Biochemist: The target is regulatory protein GemA from Chloroflexota, possibly just one domain of it, and the binder is a nanobody.

Target sequence: MQNTPIQKEIAEQDYQAGFTRVMWFAKQARRRGWKLSDRQLVHEIIQRERAARIREKSSLPMIGAEVRSAAWNHGQADALRTLLRAQRENTKKGL

Starting nanobody: QVQLVESGGGLVQPGRSLRLSCAASGYSIMMDTMAWYRQAPGKQRELVASIDPFGKTNYADSVKGRFTISRDNGKNTVYLQMNSLKPEDTAVYYCNVKDFGYWGQGTQVTVSS

Where does it sit?

Structural biologist: Against helices and neighbouring loops that mix aromatic and charged side chains, including the target's Trp24, Phe25, Glu44, Arg48 and Trp72. Numbering is sequential along each chain, with no antibody scheme. All structures and outcomes here are computed, so experiments might show something different.

Biochemist: What do Pro53→Leu and Phe54→Asp do in CDR2?

Structural biologist: They bring a large predicted loss, with no reliable pose. Both original residues rest on the target's Trp24 and Phe25, and binder Phe54 also reaches its Gln28, Ala29 and Arg32. A small charged group probably covers that surface poorly, though the proline edit may contribute.

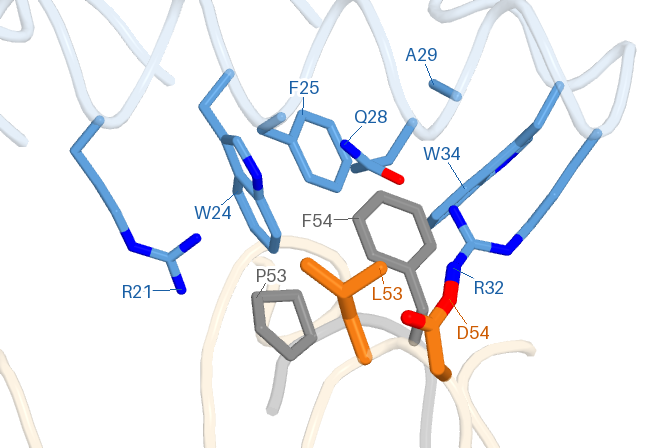
Pro53→Leu and Phe54→Asp near target Trp24 and Phe25, with old side chains gray, new ones orange and target residues blue. Throughout, dashed lines are the polar contacts of just the one model drawn; the text follows the consensus of the predictions, so the two can differ.

Biochemist: And Ser28→Leu and Met30→Phe in CDR1, with Phe100→Pro in CDR3?

Structural biologist: The modelled interface deteriorates sharply, and the placement becomes uncertain. Leucine cannot keep the serine's hydrogen bond to target Glu44, phenylalanine is stiffer than the methionine against target Phe25 and Leu36, and proline offers less surface to target Trp72. Any of these could matter.

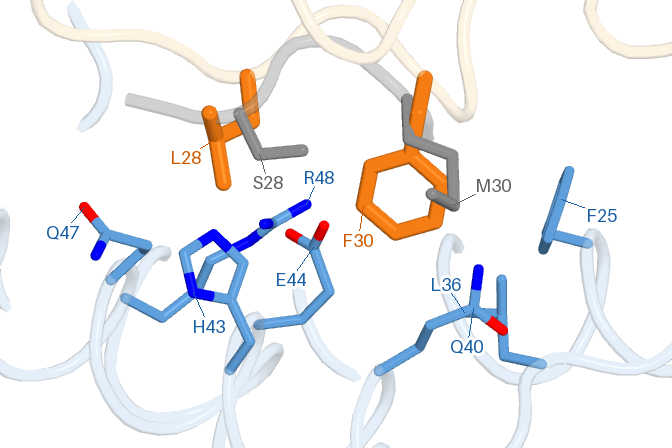
Ser28→Leu and Met30→Phe beside target Phe25, Leu36 and Glu44.

Biochemist: What about Asp32→Asn in CDR1 with Phe100→Asn?

Structural biologist: That is predicted to diminish binding. Neutralizing binder position 32 removes a salt bridge to target Arg48, while binder Asn100 only grazes target Trp72, where the ring had packed. Both changes plausibly cost something.

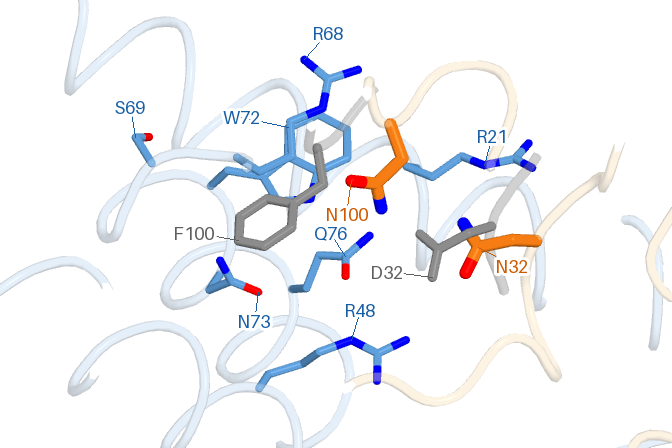
Asp32→Asn and Phe100→Asn with target Arg48, Trp72 and Asn73.

Biochemist: How about Tyr27→Trp in CDR1 and Phe100→Tyr?

Structural biologist: A large predicted gain, making this the working design. Binder Trp27 gives up a hydrogen bond to target Arg48 but packs across its Gln47, Arg48 and Ala51. Binder Tyr100, now carrying a hydroxyl, hydrogen-bonds to target Arg48, Asn73 and Gln76. Broader packing and new polar bonds may both help.

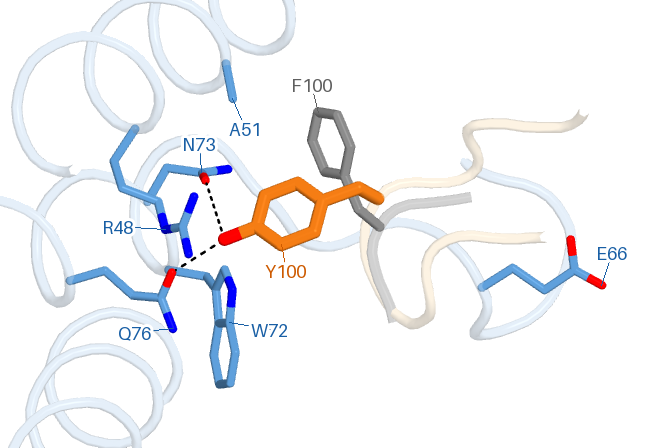
Phe100→Tyr near target Arg48, Asn73 and Gln76, with the old binder laid onto the new pose.

Biochemist: From there, Met31→Trp in CDR1 with Phe54→Asp?

Structural biologist: They are predicted to destabilize the complex severely, leaving no trustworthy pose. Binder Met31 nestles among target Val22, Phe25, Leu36, Glu44 and Leu80, where a rigid double ring may not fit. Aspartate again removes CDR2's aromatic packing, so the blame is unresolved.

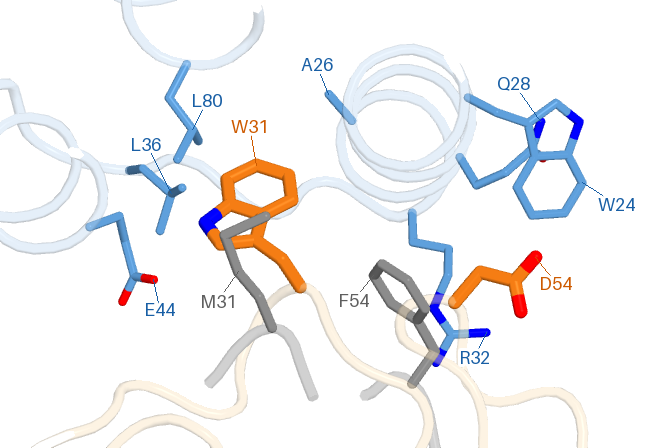
Met31→Trp and Phe54→Asp among target Trp24, Arg32, Leu36 and Leu80.

Biochemist: What happens with Ser28→Tyr and Phe54→Leu?

Structural biologist: The modelled interface is about as good as before, so the working design stays. Binder Tyr28 trades a hydrogen bond to target Glu44 for packing on its His43. Binder Leu54 still covers target Phe25, Gln28 and Arg32, suggesting that a smaller hydrophobic group can serve.

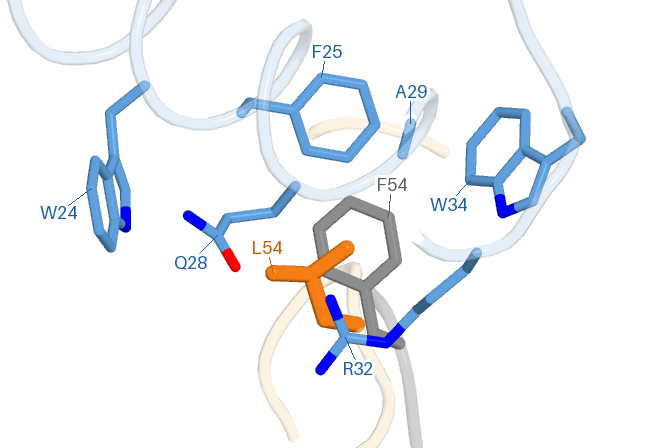
Phe54→Leu against target Phe25, Gln28 and Arg32.

Biochemist: And Ser28→Thr with Met30→Ile?

Structural biologist: These are predicted to stabilize the complex, and both enter the working design. Binder Thr28 shifts its hydrogen bond from target Glu44 to His43 and packs there too, as a hydroxyl plus a methyl allows. Binder Ile30 keeps target Leu36 but lets go of Gln40. Threonine looks the likelier contributor, though it isn't isolated.

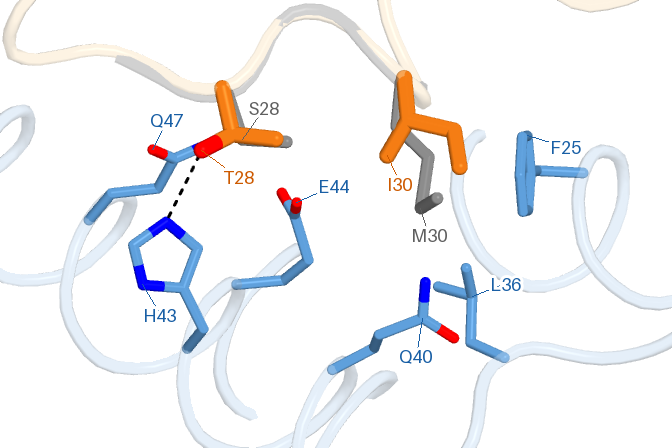
Ser28→Thr and Met30→Ile near target Leu36, His43 and Glu44.

Biochemist: What of Trp27→Ser, with Gly101→Leu and Tyr102→Met in CDR3?

Structural biologist: The predicted loss is large. The pose shifts, serine fails to replace the ring's packing on target Gln47 and Ala51, and binder Thr28 loses its bonds to target His43 and Gln47. Binder Leu101 picks up target Glu66, apparently too little compensation, while binder Met102 finds no lasting contact.

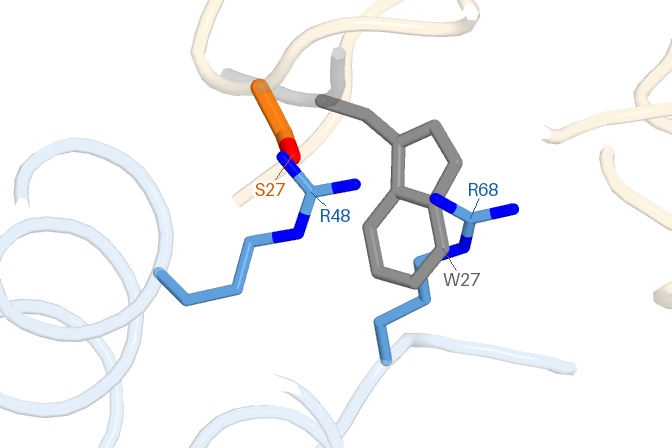
Trp27→Ser with target Arg48 and Arg68, the old binder laid onto the new pose.

Biochemist: Suppose Trp27→Ser comes with Asp99→Glu in CDR3?

Structural biologist: Binding is predicted to diminish greatly. The same CDR1 contacts disappear, suggesting that the tryptophan also positions its neighbour. Binder Asp99 had a salt bridge and a backbone bond to target Arg68; the longer glutamate pairs with target Arg21 instead.

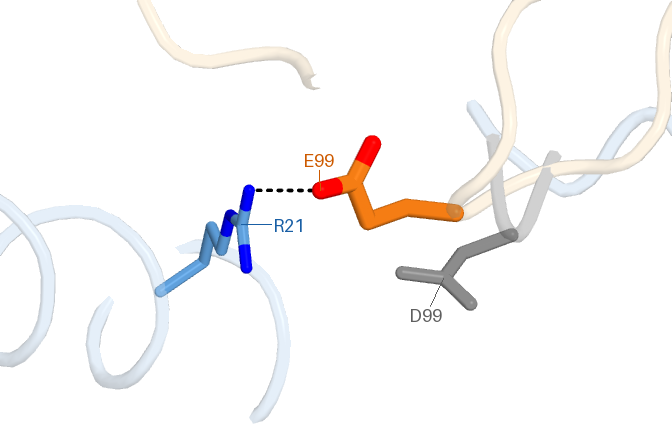
Asp99→Glu beside target Arg21, with the old binder laid onto the new pose.

Biochemist: How do Asp52→Asn in CDR2 and Gly101→Lys fare?

Structural biologist: The modelled interface deteriorates. The original residues only brush target Trp24 and Val67, respectively, and neither replacement makes a steady contact. The contacts don't explain this result.

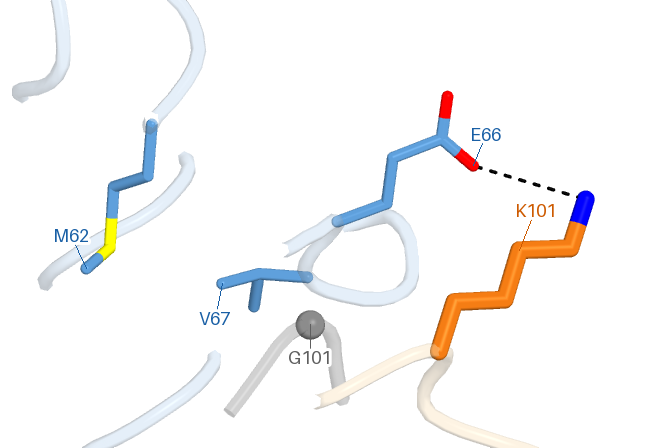
Gly101→Lys near target Met62, Glu66 and Val67.

Biochemist: And Phe54→Ser with Tyr102→Val?

Structural biologist: A heavy predicted loss, without a dependable pose. Binder Tyr102 hardly meets the target, whereas binder Phe54 spans the patch from target Trp24 to Trp34. Leaving that patch to a small polar residue is the likelier cause.

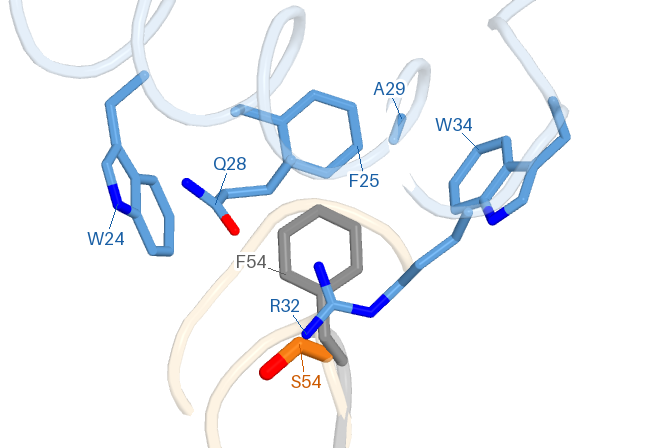
Phe54→Ser near target Trp24, Phe25 and Trp34, with the variant laid onto the earlier design's pose.

Biochemist: What about Trp27→Tyr, Thr28→Ser and Asp32→Lys?

Structural biologist: Together they are predicted to destabilize the complex greatly. The tyrosine only skims target Gln47, and the serine has no steady partner. The lysine forms a salt bridge with target Glu44 but forfeits the one with Arg48, so a new charge pair need not rescue a loosened loop.

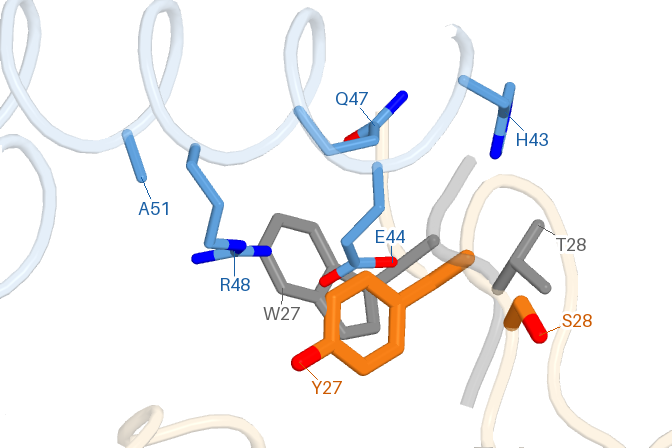
Trp27→Tyr and Thr28→Ser beside target His43, Gln47 and Ala51.

Biochemist: And Trp27→Tyr with Asp52→Glu?

Structural biologist: Again the modelled interface deteriorates badly. The tyrosine rests on target Arg48 instead of Gln47 and Ala51, and binder Thr28 loses its backbone bond to target Gln47. The glutamate has no lasting target contact, so suspicion falls mainly on losing tryptophan.

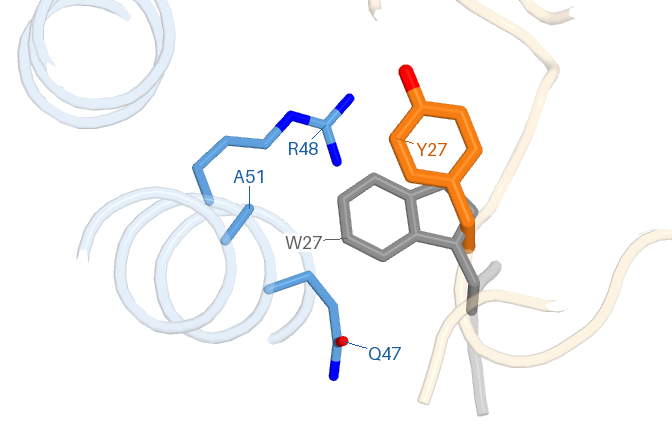
Trp27→Tyr with target Gln47, Arg48 and Ala51.

Biochemist: What do Met31→Arg, Asp99→Phe and Tyr100→Leu give?

Structural biologist: A large predicted loss, and no pose to rely on. Arginine would bring charge into the methionine's mostly hydrophobic pocket, which seems costly. The other edits remove a salt bridge to target Arg68 and side-chain hydrogen bonding to its Arg48 and Gln76, so no single cause is established.

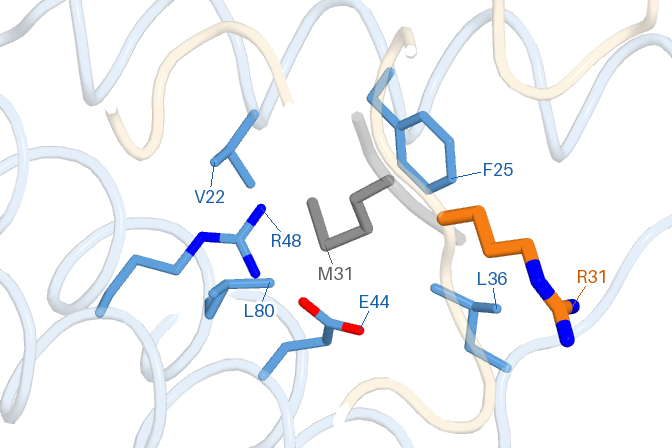
Met31→Arg among target Val22, Phe25, Leu36 and Leu80.

Biochemist: How about Trp27→Asn, Phe54→Leu and Gly101→Leu?

Structural biologist: They are predicted to diminish binding substantially. The pose moves, asparagine makes only glancing contact with target His43 and Gln47, and binder Thr28 loses its bonds to both. Binder Leu101 reaches target Ile63 and Gly64. Binder Leu54 still packs and was tolerated earlier, making the other edits stronger suspects.

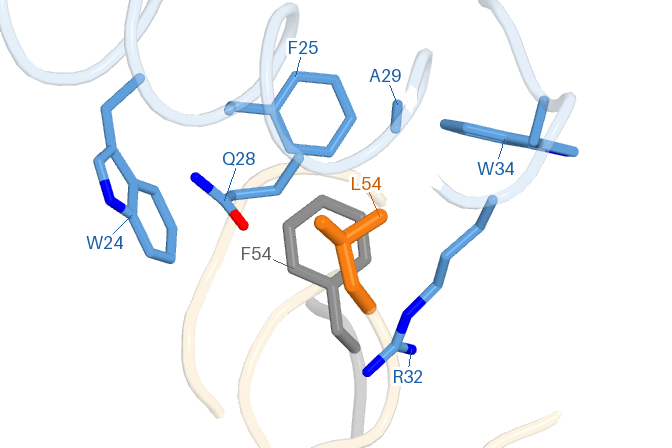
Phe54→Leu beside target Gln28, Ala29, Arg32 and Trp34.

Biochemist: And Asp52→Ile with Asp99→Trp?

Structural biologist: Predicted binding is essentially unchanged, and neither is kept. Binder position 52 stays peripheral. Binder Trp99 loses the salt bridge to target Arg68 but retains the backbone bond and adds another to target Glu66, packing on both and on Trp72. Those contacts may offset the missing charge.

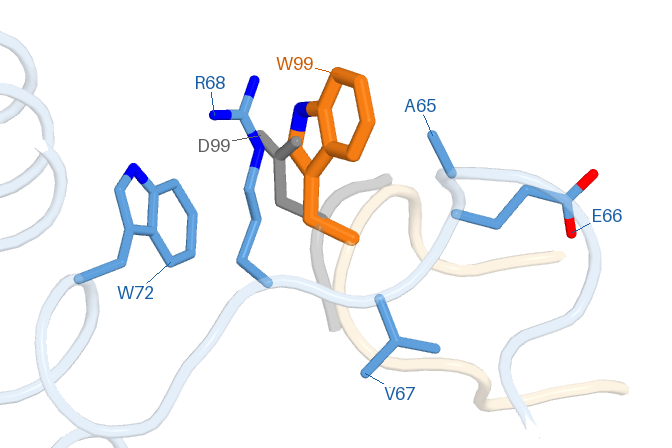
Asp99→Trp against target Glu66, Arg68 and Trp72.

Biochemist: What comes of Thr28→Ile, Ile30→Met and Tyr100→Arg?

Structural biologist: The modelled interface deteriorates markedly. Binder Arg100 puts positive charge close to target Arg48, probably causing repulsion. Binder Ile28 lacks the hydroxyl that bonded to target His43, and although binder Met30 adds target Phe25, binder Met31 loses part of its packing.

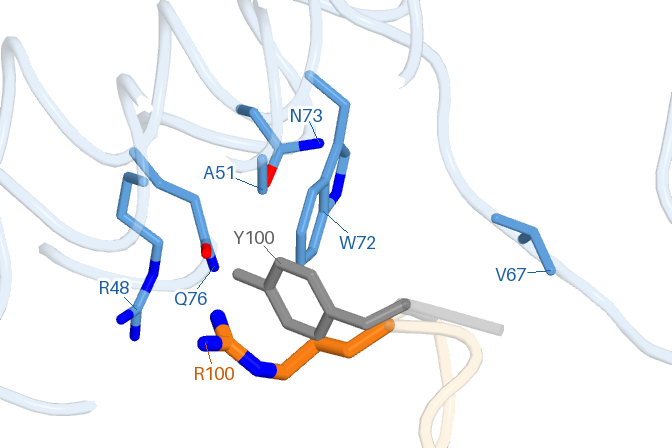
Tyr100→Arg near target Arg48 and Trp72.

Biochemist: And Trp27→Tyr with Thr28→Leu?

Structural biologist: The predicted loss is steep. The tyrosine hydrogen-bonds to target Arg48 but gives up the packing on its Gln47 and Ala51. The leucine still leans on target His43, yet the hydrogen bonds to His43 and Gln47 are gone. Both edits plausibly loosen CDR1.

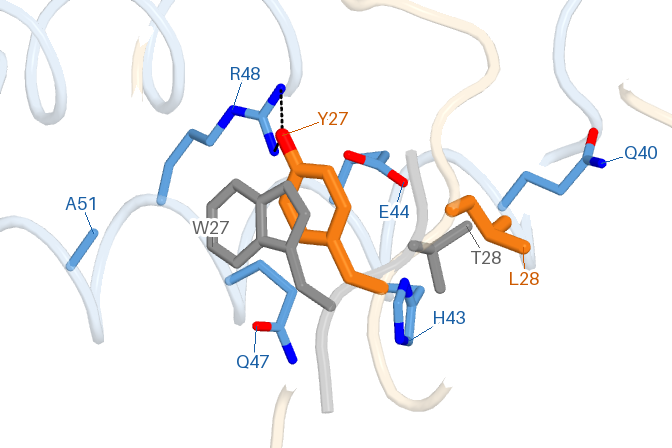
Trp27→Tyr and Thr28→Leu beside target His43, Gln47 and Arg48.

Biochemist: What about Asp52→Ala, Tyr100→Leu and Tyr102→Phe?

Structural biologist: They are predicted to boost binding and join the working design. Binder Phe102 packs on target Ile54, a natural hydrophobic pairing, and binder Gly26 gains a backbone bond to target Arg50. Binder Ala52 has no steady contact, while binder Leu100 touches lightly and loses the tyrosine's hydrogen bonds. Those bonds appear dispensable, though the contacts only partly explain the gain.

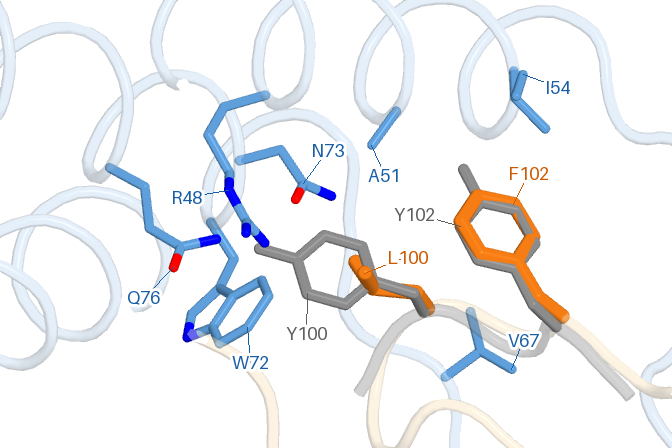
Tyr100→Leu and Tyr102→Phe near target Arg48, Ala51 and Ile54.

Biochemist: Which design comes out best overall?

Structural biologist: That one, carrying Tyr27→Trp, Ser28→Thr, Met30→Ile, Asp52→Ala, Phe100→Leu and Tyr102→Phe. It is a large predicted gain over the start, with a confidently modelled interface.

Final nanobody: QVQLVESGGGLVQPGRSLRLSCAASGWTIIMDTMAWYRQAPGKQRELVASIAPFGKTNYADSVKGRFTISRDNGKNTVYLQMNSLKPEDTAVYYCNVKDLGFWGQGTQVTVSS

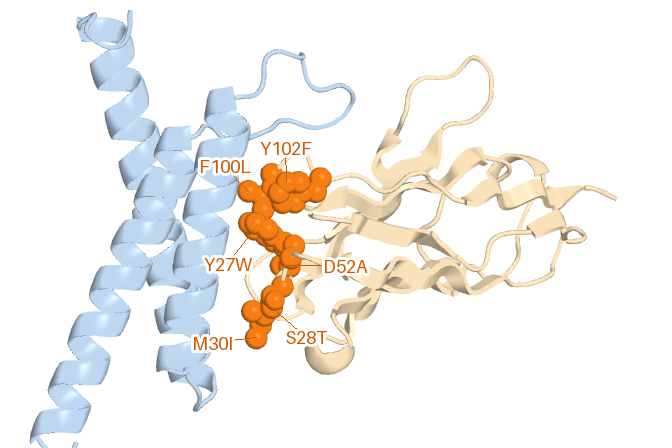
The whole final complex, target pale blue and binder pale orange, with side chains that differ from the start as orange spheres.

Biochemist: So what does this target want from a binder?

Structural biologist: Edits always came in groups, so individual preferences are inferred. In the binder's CDR1, the predictions favor tryptophan at 27 against target Gln47 and Ala51, and threonine at 28 bonding to target His43. They keep flexible, hydrophobic Met31 in the pocket around target Phe25 and Leu80, and acidic Asp32 opposite target Arg48.

In CDR2, they favor a sizeable hydrophobic group at 54 over the target's aromatic patch, with phenylalanine retained and leucine tolerated in one design. In CDR3, aspartate or tryptophan at 99 suits target Arg68, leucine or tyrosine serves at 100, and phenylalanine at 102 meets target Ile54.

They argue against shrinking binder Trp27, putting bulk or charge at 31, placing small polar residues at 54, or adding positive charge at 32 or 100 near target Arg48.